# Editing a minibinder against a putative bacterial addiction module antidote protein

The target was a putative addiction module antidote protein from bacteria.

Target sequence: MEKLQTNKYDIAERLRTPEEMALYLDACIEESDGDASFIAKALGDIARAQGMTKVAKDTGMSRESLYKALSGDRSPDFATILKVTGALGISLHAAVAPRTTSDVAAFGNI

Starting binder: MSEEERREFRERLREMLKDVKEQWEEFKDAKEKKGKRDKRDTEHIRRILRAYFKFFRRLLERDGAGPKLMSRLMEIFEEFEKYR

The predicted pose of the binder on its target:
């Protein structure tokens, strides 16, 4: 099986601040289309930006297990995602998803 | 923030944009050499690149980067979206 040579650019080398890492994660979640493995790949990028050895230590996962979980080759369970995001210093919260471009328009439809 | 900090941030964004453009060109070249049998890999890489473009646009919008850099980003993104 032939490999595409498209990995010379690693976004992890360009992520500098926690705020940038959170913006990157948000963009990837929005493009994920419900694919948890895509989100896991994004968490892997952020973990490499912060240091895989440090993140493995902070999660209590072996380095190998962390690599496999965040490779993008599988969908990790949600407990793993929560553990990793906590170790990365990213807090998750819920918000109402937009139904249209404006919720004011939704009120006006009644 | 200071004018110096904004200038350095914009320079970093220019370098990131250059890197993404180079990755996009390398993806096109690699795809043409490898043929088109890897549809799933191609679509996955396209999602990655689309996420990168969305991320950069948001960085530019949040930090008030000039419209010139935004126009360059959008020009490259339009070229990327036309490539199927």
């Amino acid at each position: 099986m032939e490999k595409l040579q498209t990995n010379k650019y690693d976004i992890a080398e360009r992520l500098r601040t926690p705020e940038e890492m959170a913006l990157y994660l948000d963009a990837c979640i929005e493009e994920s289309d419900g694919d948890a493995s895509f989100i896991a790949k994004a968490l892997g990028d952020i973990a490499r930006a912060q240091g895989m050895t440090k993140v493995a230590k902070d999660t209590g996962m072996s380095r190998e297990s962390l690599y496999k979980a965040l490779s993008g080759d599988r969908s990790p369970d949600f407990a793993t995602i929560l553990k990793v995001t906590g170790a990365l210093g990213i807090s998750l919260h819920a918000a109402v998803a937009p139904r249209t471009t404006s919720d004011v328009a939704a009120f006006g439809n009644i | 923030m200071s004018e110096e900090e904004r200038r350095e941030f914009r320079e970093r964004l220019r370098e990131m944009l250059k890197d993404v453009k180079e990755q996009w060109e390398e993806f096109k070249d690699a795809k043409e050499k490898k043929g088109k049998r890897d549809k799933r890999d191609t679509e996955h890489i396209r999602r990655i690149l689309r996420a990168y473009f969305k991320f950069f646009r948001r960085l530019l919008e949040r930090d008030g980067a000039g419209p010139k850099l935004m126009s360059r980003l959008m020009e490259i993104f339009e070229e990327f979206e036309k490539y199927r």

All structures and binding outcomes were computational predictions, not measurements.

## 1. Y52F + F55I

The Y52F + F55I variant showed far poorer predicted binding than the starting design, which remained the incumbent. Binder Y52 had packed against target I11 and Y24, and F55 against target L15, E20, L23 and Y24. The mutant could not be placed reliably on the target. This largely hydrophobic patch may need the tyrosine hydroxyl, the larger ring at 55, or both.

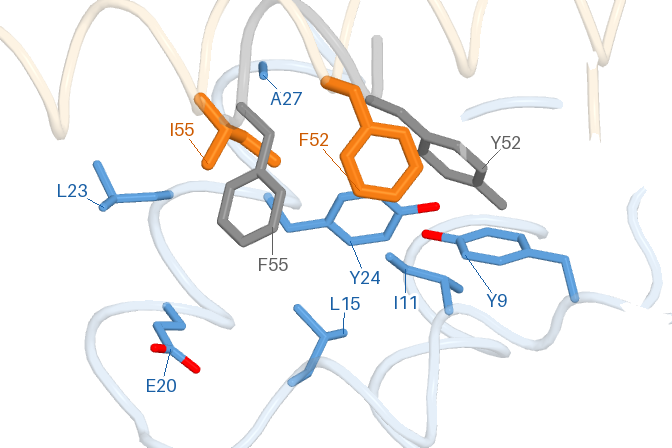
Binder edits Y52F and F55I near target I11, L15, L23 and Y24, with old side chains gray, new ones orange and target residues blue. Here and below, any dashes link polar atoms that lie close in one sampled model; only those that persist from model to model count as bonds in the text.

## 2. R12Q + A51F

Predicted affinity for R12Q + A51F fell far below the incumbent's, and no dependable complex emerged. Binder R12 had formed a salt bridge with target E20 and a hydrogen bond to the target R14 backbone. Binder A51 had nestled against target C28, E31 and F38. Phenylalanine may have been too bulky there, although the lost charge at 12 could also have contributed.

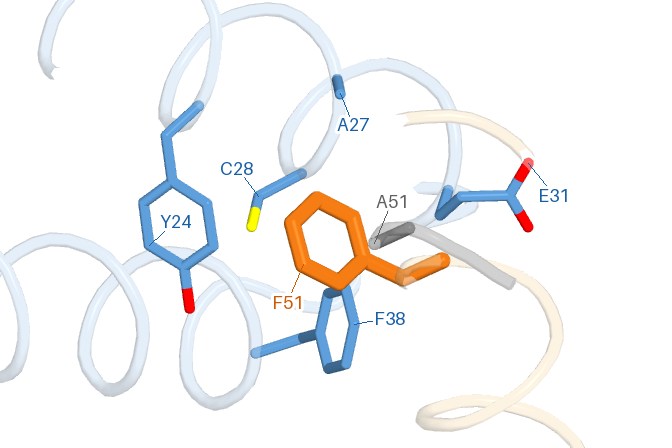
Binder edit A51F beside target C28, E31 and F38.

## 3. E26L + K54R

Binding was modelled for E26L + K54R, which neither helped nor hurt appreciably and was not adopted. On the binder's first helix, L26 gave up glutamate's contact with target K8 and only grazed Q5. On the second, R54 kept lysine's salt bridges to target E30 and E31, plausibly explaining the tolerance.

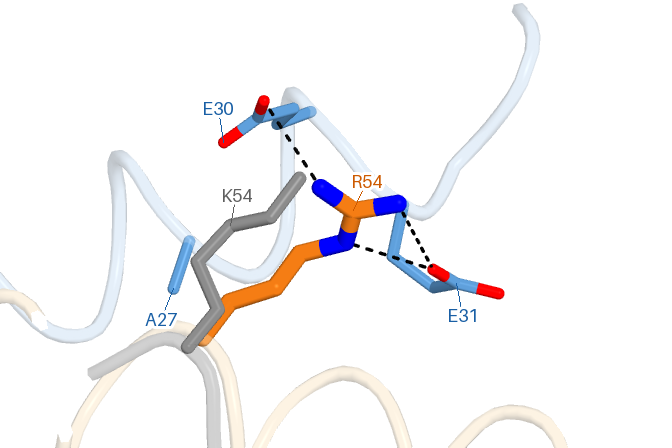
Binder edit K54R beside target A27, E30 and E31.

## 4. H44Q + R58M + L59F

After H44Q + R58M + L59F, predicted affinity was lower than the incumbent's. Binder M58 packed against target L23, A27 and E30 but lacked arginine's salt bridge to E30. F59 firmed up a marginal contact with target E20 and L23, while Q44 lost a faint one with target F38. The added packing may not have compensated for the lost charge pair.

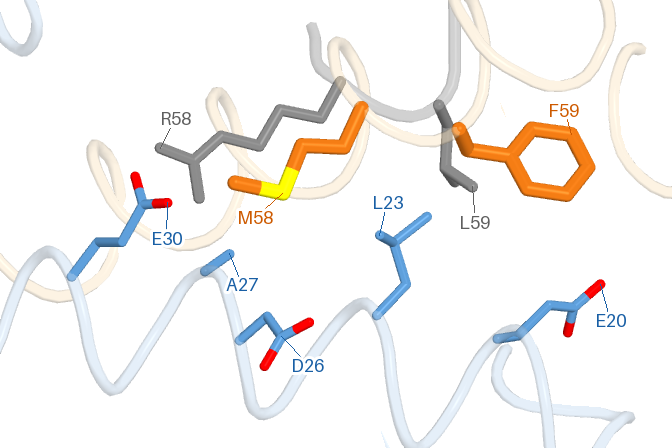
Binder edits R58M and L59F near target E20, L23, A27 and E30.

## 5. E26S + A30N

The E26S + A30N variant showed essentially unchanged predicted binding and was set aside. Binder E26 had rested on target K8, and A30 had brushed target L4 and Q5. Neither replacement made a lasting contact, suggesting that these contacts with the target's N-terminal stretch contributed little.

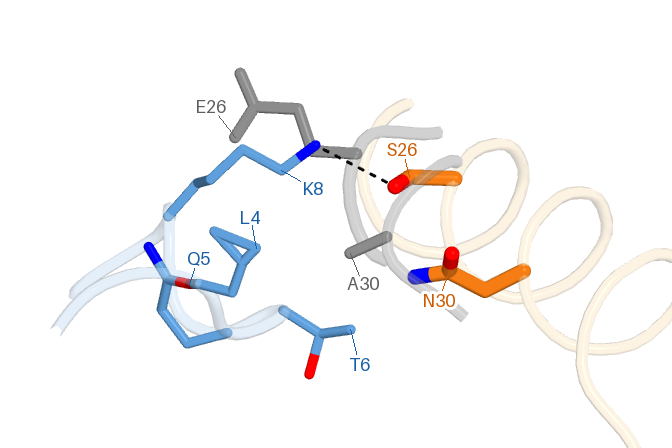
Binder edits E26S and A30N near target L4, Q5 and K8.

## 6. H44R + F77I

Predicted affinity for H44R + F77I improved on the incumbent's, and this mutant replaced it. Binder H44, on the second helix, had only skimmed target F38. The longer, positively charged arginine formed a salt bridge with target D35 and hydrogen bonds to target S37 and the G72 backbone. Neither residue at binder position 77, on the third helix, made a consistent contact in this comparison. R44 was therefore the likelier source of the gain, though it was not tested alone.

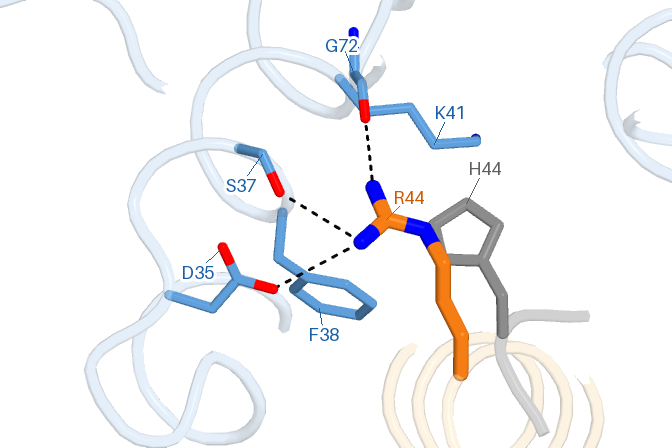
Binder edit H44R near target D35, S37, F38 and G72.

## 7. E22M + R47K

Binding was modelled for E22M + R47K, which made little difference, so the incumbent stood. Binder M22 lost glutamate's hydrogen bond to target Y9 but still lay against it. K47 reproduced arginine's salt bridge to target D35, hydrogen bond to the S32 backbone and packing against F38. Either basic side chain appeared to suit this acidic loop.

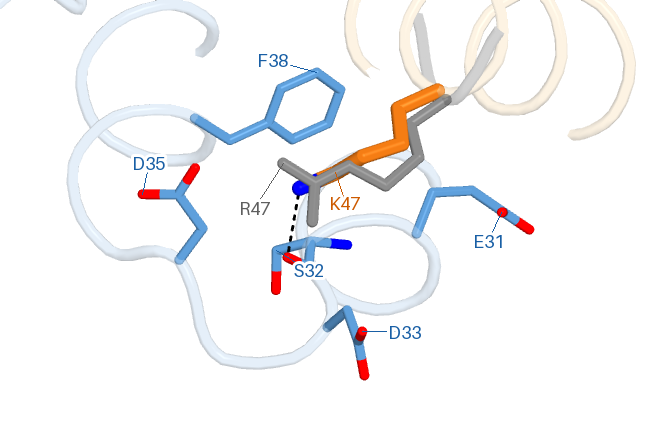
Binder edit R47K beside target S32, D35 and F38.

## 8. A51P + R57Q + R58S

After A51P + R57Q + R58S, predicted affinity was far lower than the incumbent's. Binder P51 retained alanine's contacts with target C28, E31 and F38, but proline lacks a backbone NH and may have strained the second helix. S58 lost the salt bridge to target E30 and most contact with L23, another plausible cost. Position 57 had no regular target partner before or after.

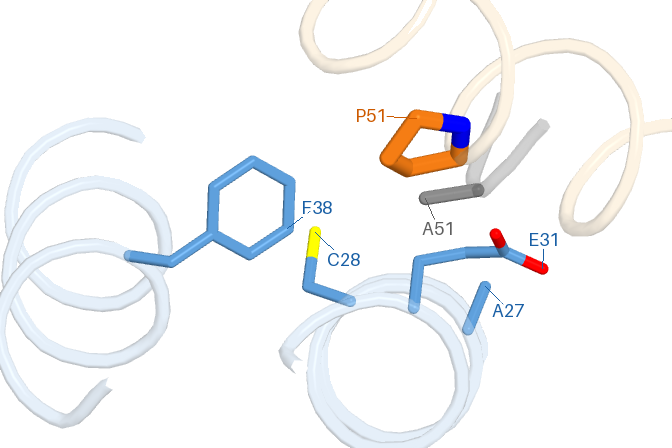
Binder edit A51P beside target C28, E31 and F38.

## 9. K54R + E81L

The K54R + E81L variant showed poorer predicted binding than the incumbent. Binder R54 kept both salt bridges to target E30 and E31 and added a hydrogen bond to the target A106 backbone. L81 packed against target F107, whereas glutamate had only grazed N109 and I110. These added contacts did not explain the decline.

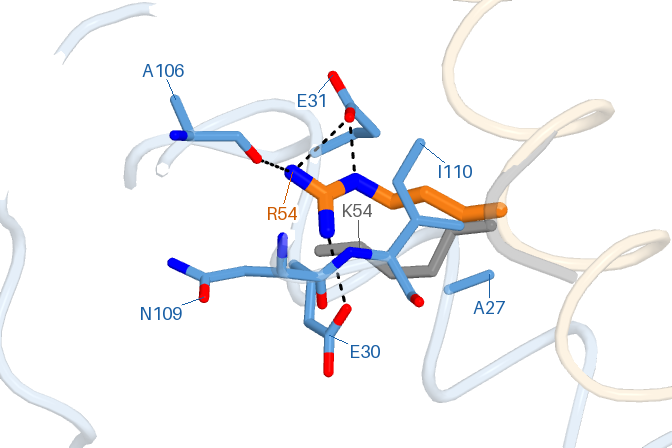
Binder edit K54R near target E30, E31, A106 and I110.

## 10. I48V + R50D

Predicted affinity for I48V + R50D declined from the incumbent's. Binder R50 had packed against target E31 and I110. Aspartate lost I110 and placed a negative charge beside E31, probably causing repulsion. The shorter V48 kept contact with target F38 but no longer reached K41.

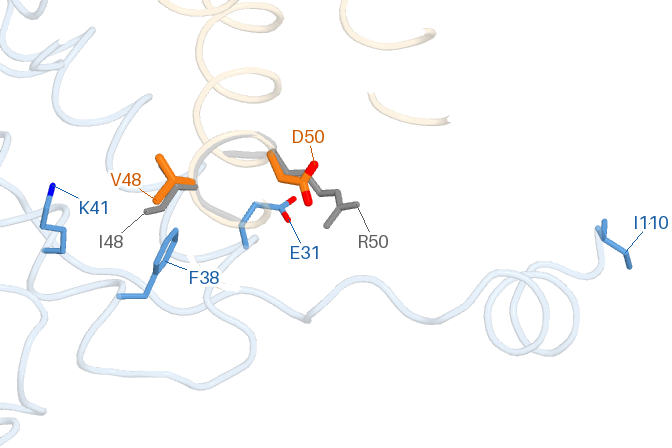
Binder edits R50D and I48V near target E31, F38, K41 and I110.

## 11. I48V + R57I + I77V

Binding was modelled for I48V + R57I + I77V, which left it about the same and was not retained. Binder V48 again kept target F38 and lost K41, while positions 57 and 77 made no persistent target contact before or after. This tolerance of valine pointed to R50D as the likelier liability in mutant 10.

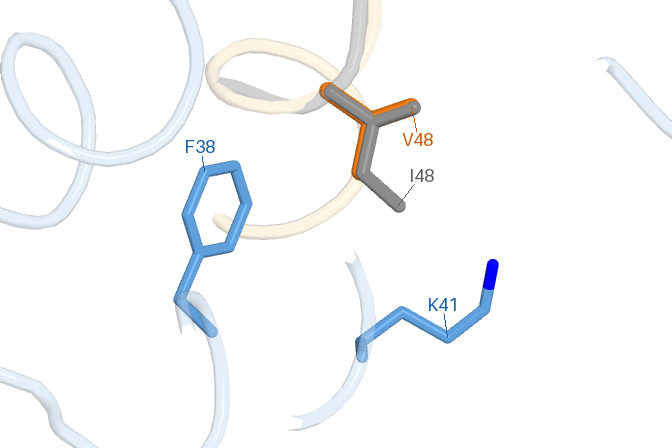
Binder edit I48V beside target F38 and K41.

## 12. R44K + R58L

After R44K + R58L, predicted affinity was lower than the incumbent's. Binder K44 kept the charge but none of arginine's links to target D35, S37 and G72, suggesting that these needed the guanidinium group's reach and multiple hydrogen-bond donors. L58 still packed against target L23 but could not form a salt bridge with E30. Either loss could have caused the decline.

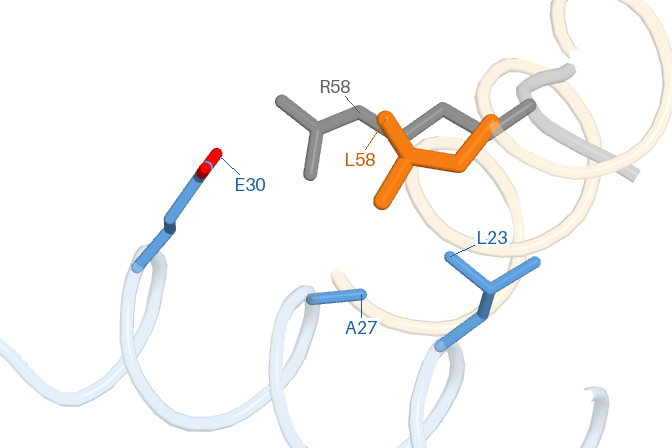
Binder edit R58L near target L23, A27 and E30.

## 13. E15R + K54R

The E15R + K54R variant showed poorer predicted binding than the incumbent. Binder E15, on the first helix, had formed a salt bridge with target R14, which the charge reversal removed. R54 preserved the bridges to target E30 and E31 but lost contact with I110. Since K54R had been tolerated in mutant 3, the reversal was the more plausible cause.

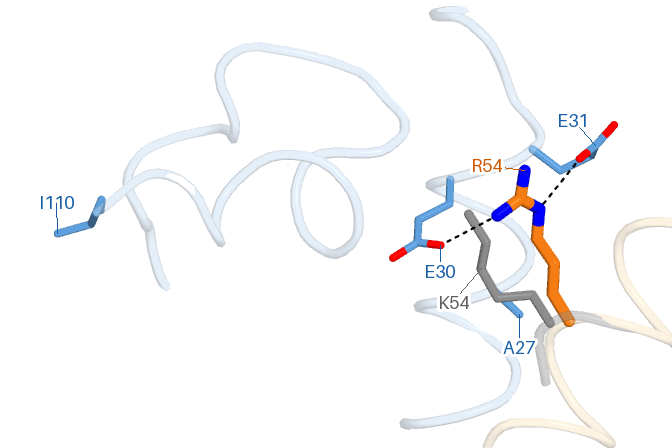
Binder edit K54R near target E30, E31 and I110.

## 14. E22M + E26M + I48E

Predicted affinity for E22M + E26M + I48E rose above the incumbent's, and all three edits were carried forward. Binder M22 lost the hydrogen bond to target Y9 and scarcely reached it, and M26 lost a faint contact with target L4. E48 packed against target F38 but lost isoleucine's contact with K41, forming no salt bridge in its place. The contacts did not explain the gain, and no single edit could be credited.

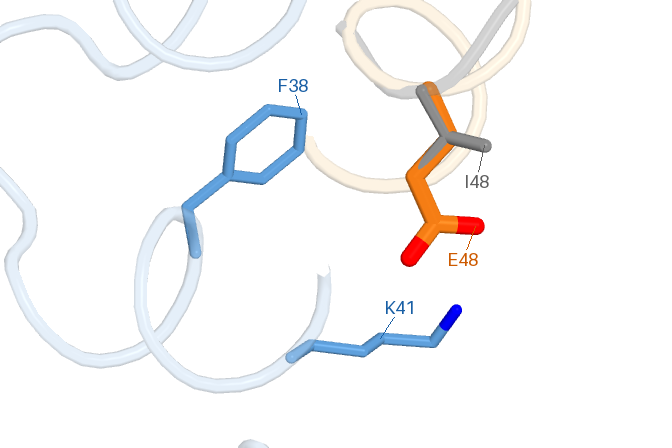
Binder edit I48E beside target F38 and K41.

## 15. R12H + K54R

Binding was modelled for R12H + K54R, which weakened it relative to the new incumbent. Binder H12 kept the hydrogen bond to the target R14 backbone and no longer set a like charge beside target R16, but it lost the salt bridge to E20. R54 retained its bridges to target E30 and E31 and touched I110. The missing E20 bridge was a plausible cause, though K54R could not be excluded.

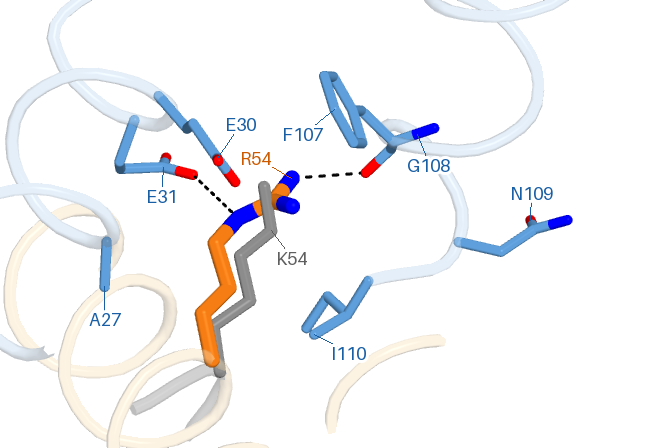
Binder edit K54R near target A27, E30, E31 and I110.

## 16. K54I + R62N

After K54I + R62N, predicted affinity was lower than the incumbent's. Binder I54 packed against target A27, E31 and F107 but gave up both salt bridges to E30 and E31. Position 62 went from marginal contacts with target E19, E20 and L23 to brushing L23 alone. The lost charge at 54 probably mattered more.

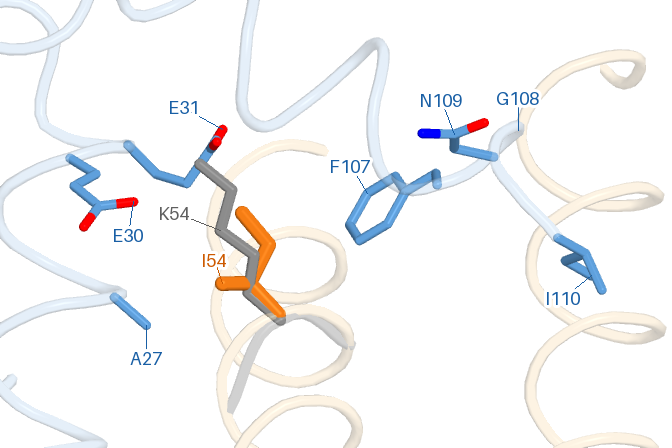
Binder edit K54I near target A27, E30, E31 and F107.

## Final design and what the predictions favored

Mutant 14 was the best overall, carrying E22M + E26M + H44R + I48E + F77I. Its interface was modelled with confidence, and its predicted binding was far better than the starting design's.

Final binder: MSEEERREFRERLREMLKDVKMQWEMFKDAKEKKGKRDKRDTERIRRELRAYFKFFRRLLERDGAGPKLMSRLMEIIEEFEKYR

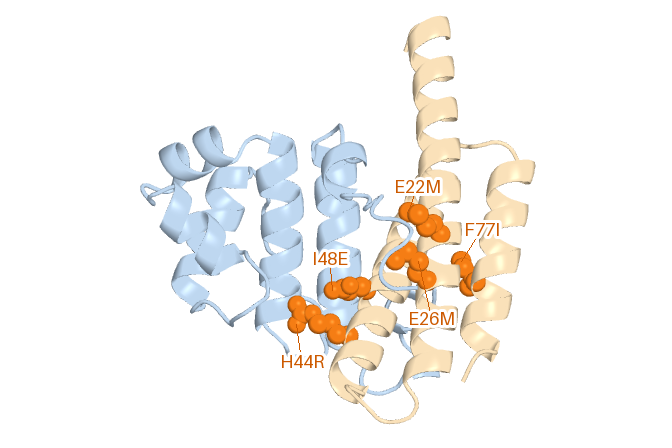
The final complex, with the target pale blue, the binder pale orange and side chains that differ from the start as orange spheres.

The predictions favored a second helix with an aromatic core and basic flanks. At the core, they favored binder Y52 and F55 against the target patch around I11, L15, L23 and Y24, and a small alanine at 51 against target C28 and E31. On the flanks, they favored arginine at 44 for target D35, S37 and G72, either arginine or lysine at 47 for the target's D33–D35 loop, and R50, K54 and R58 for target E30 and E31. Arginine at 54 kept the salt bridges but never featured in an improved mutant.

On the first helix, the predictions favored keeping binder R12 for target E20 and acidic residues at 15 and 19 for target R14. Binder positions 22, 26 and 48 accepted varied side chains, as did 57 and 77, although both contacted target I110 in the final model.

Judging from edits that were always made in combination, the changes to avoid were bulk or proline at binder position 51, trimming the aromatic pair, lysine at 44, an acid at 50, a base at 15, and trading the salt bridges at 12, 54 or 58 for neutral contacts.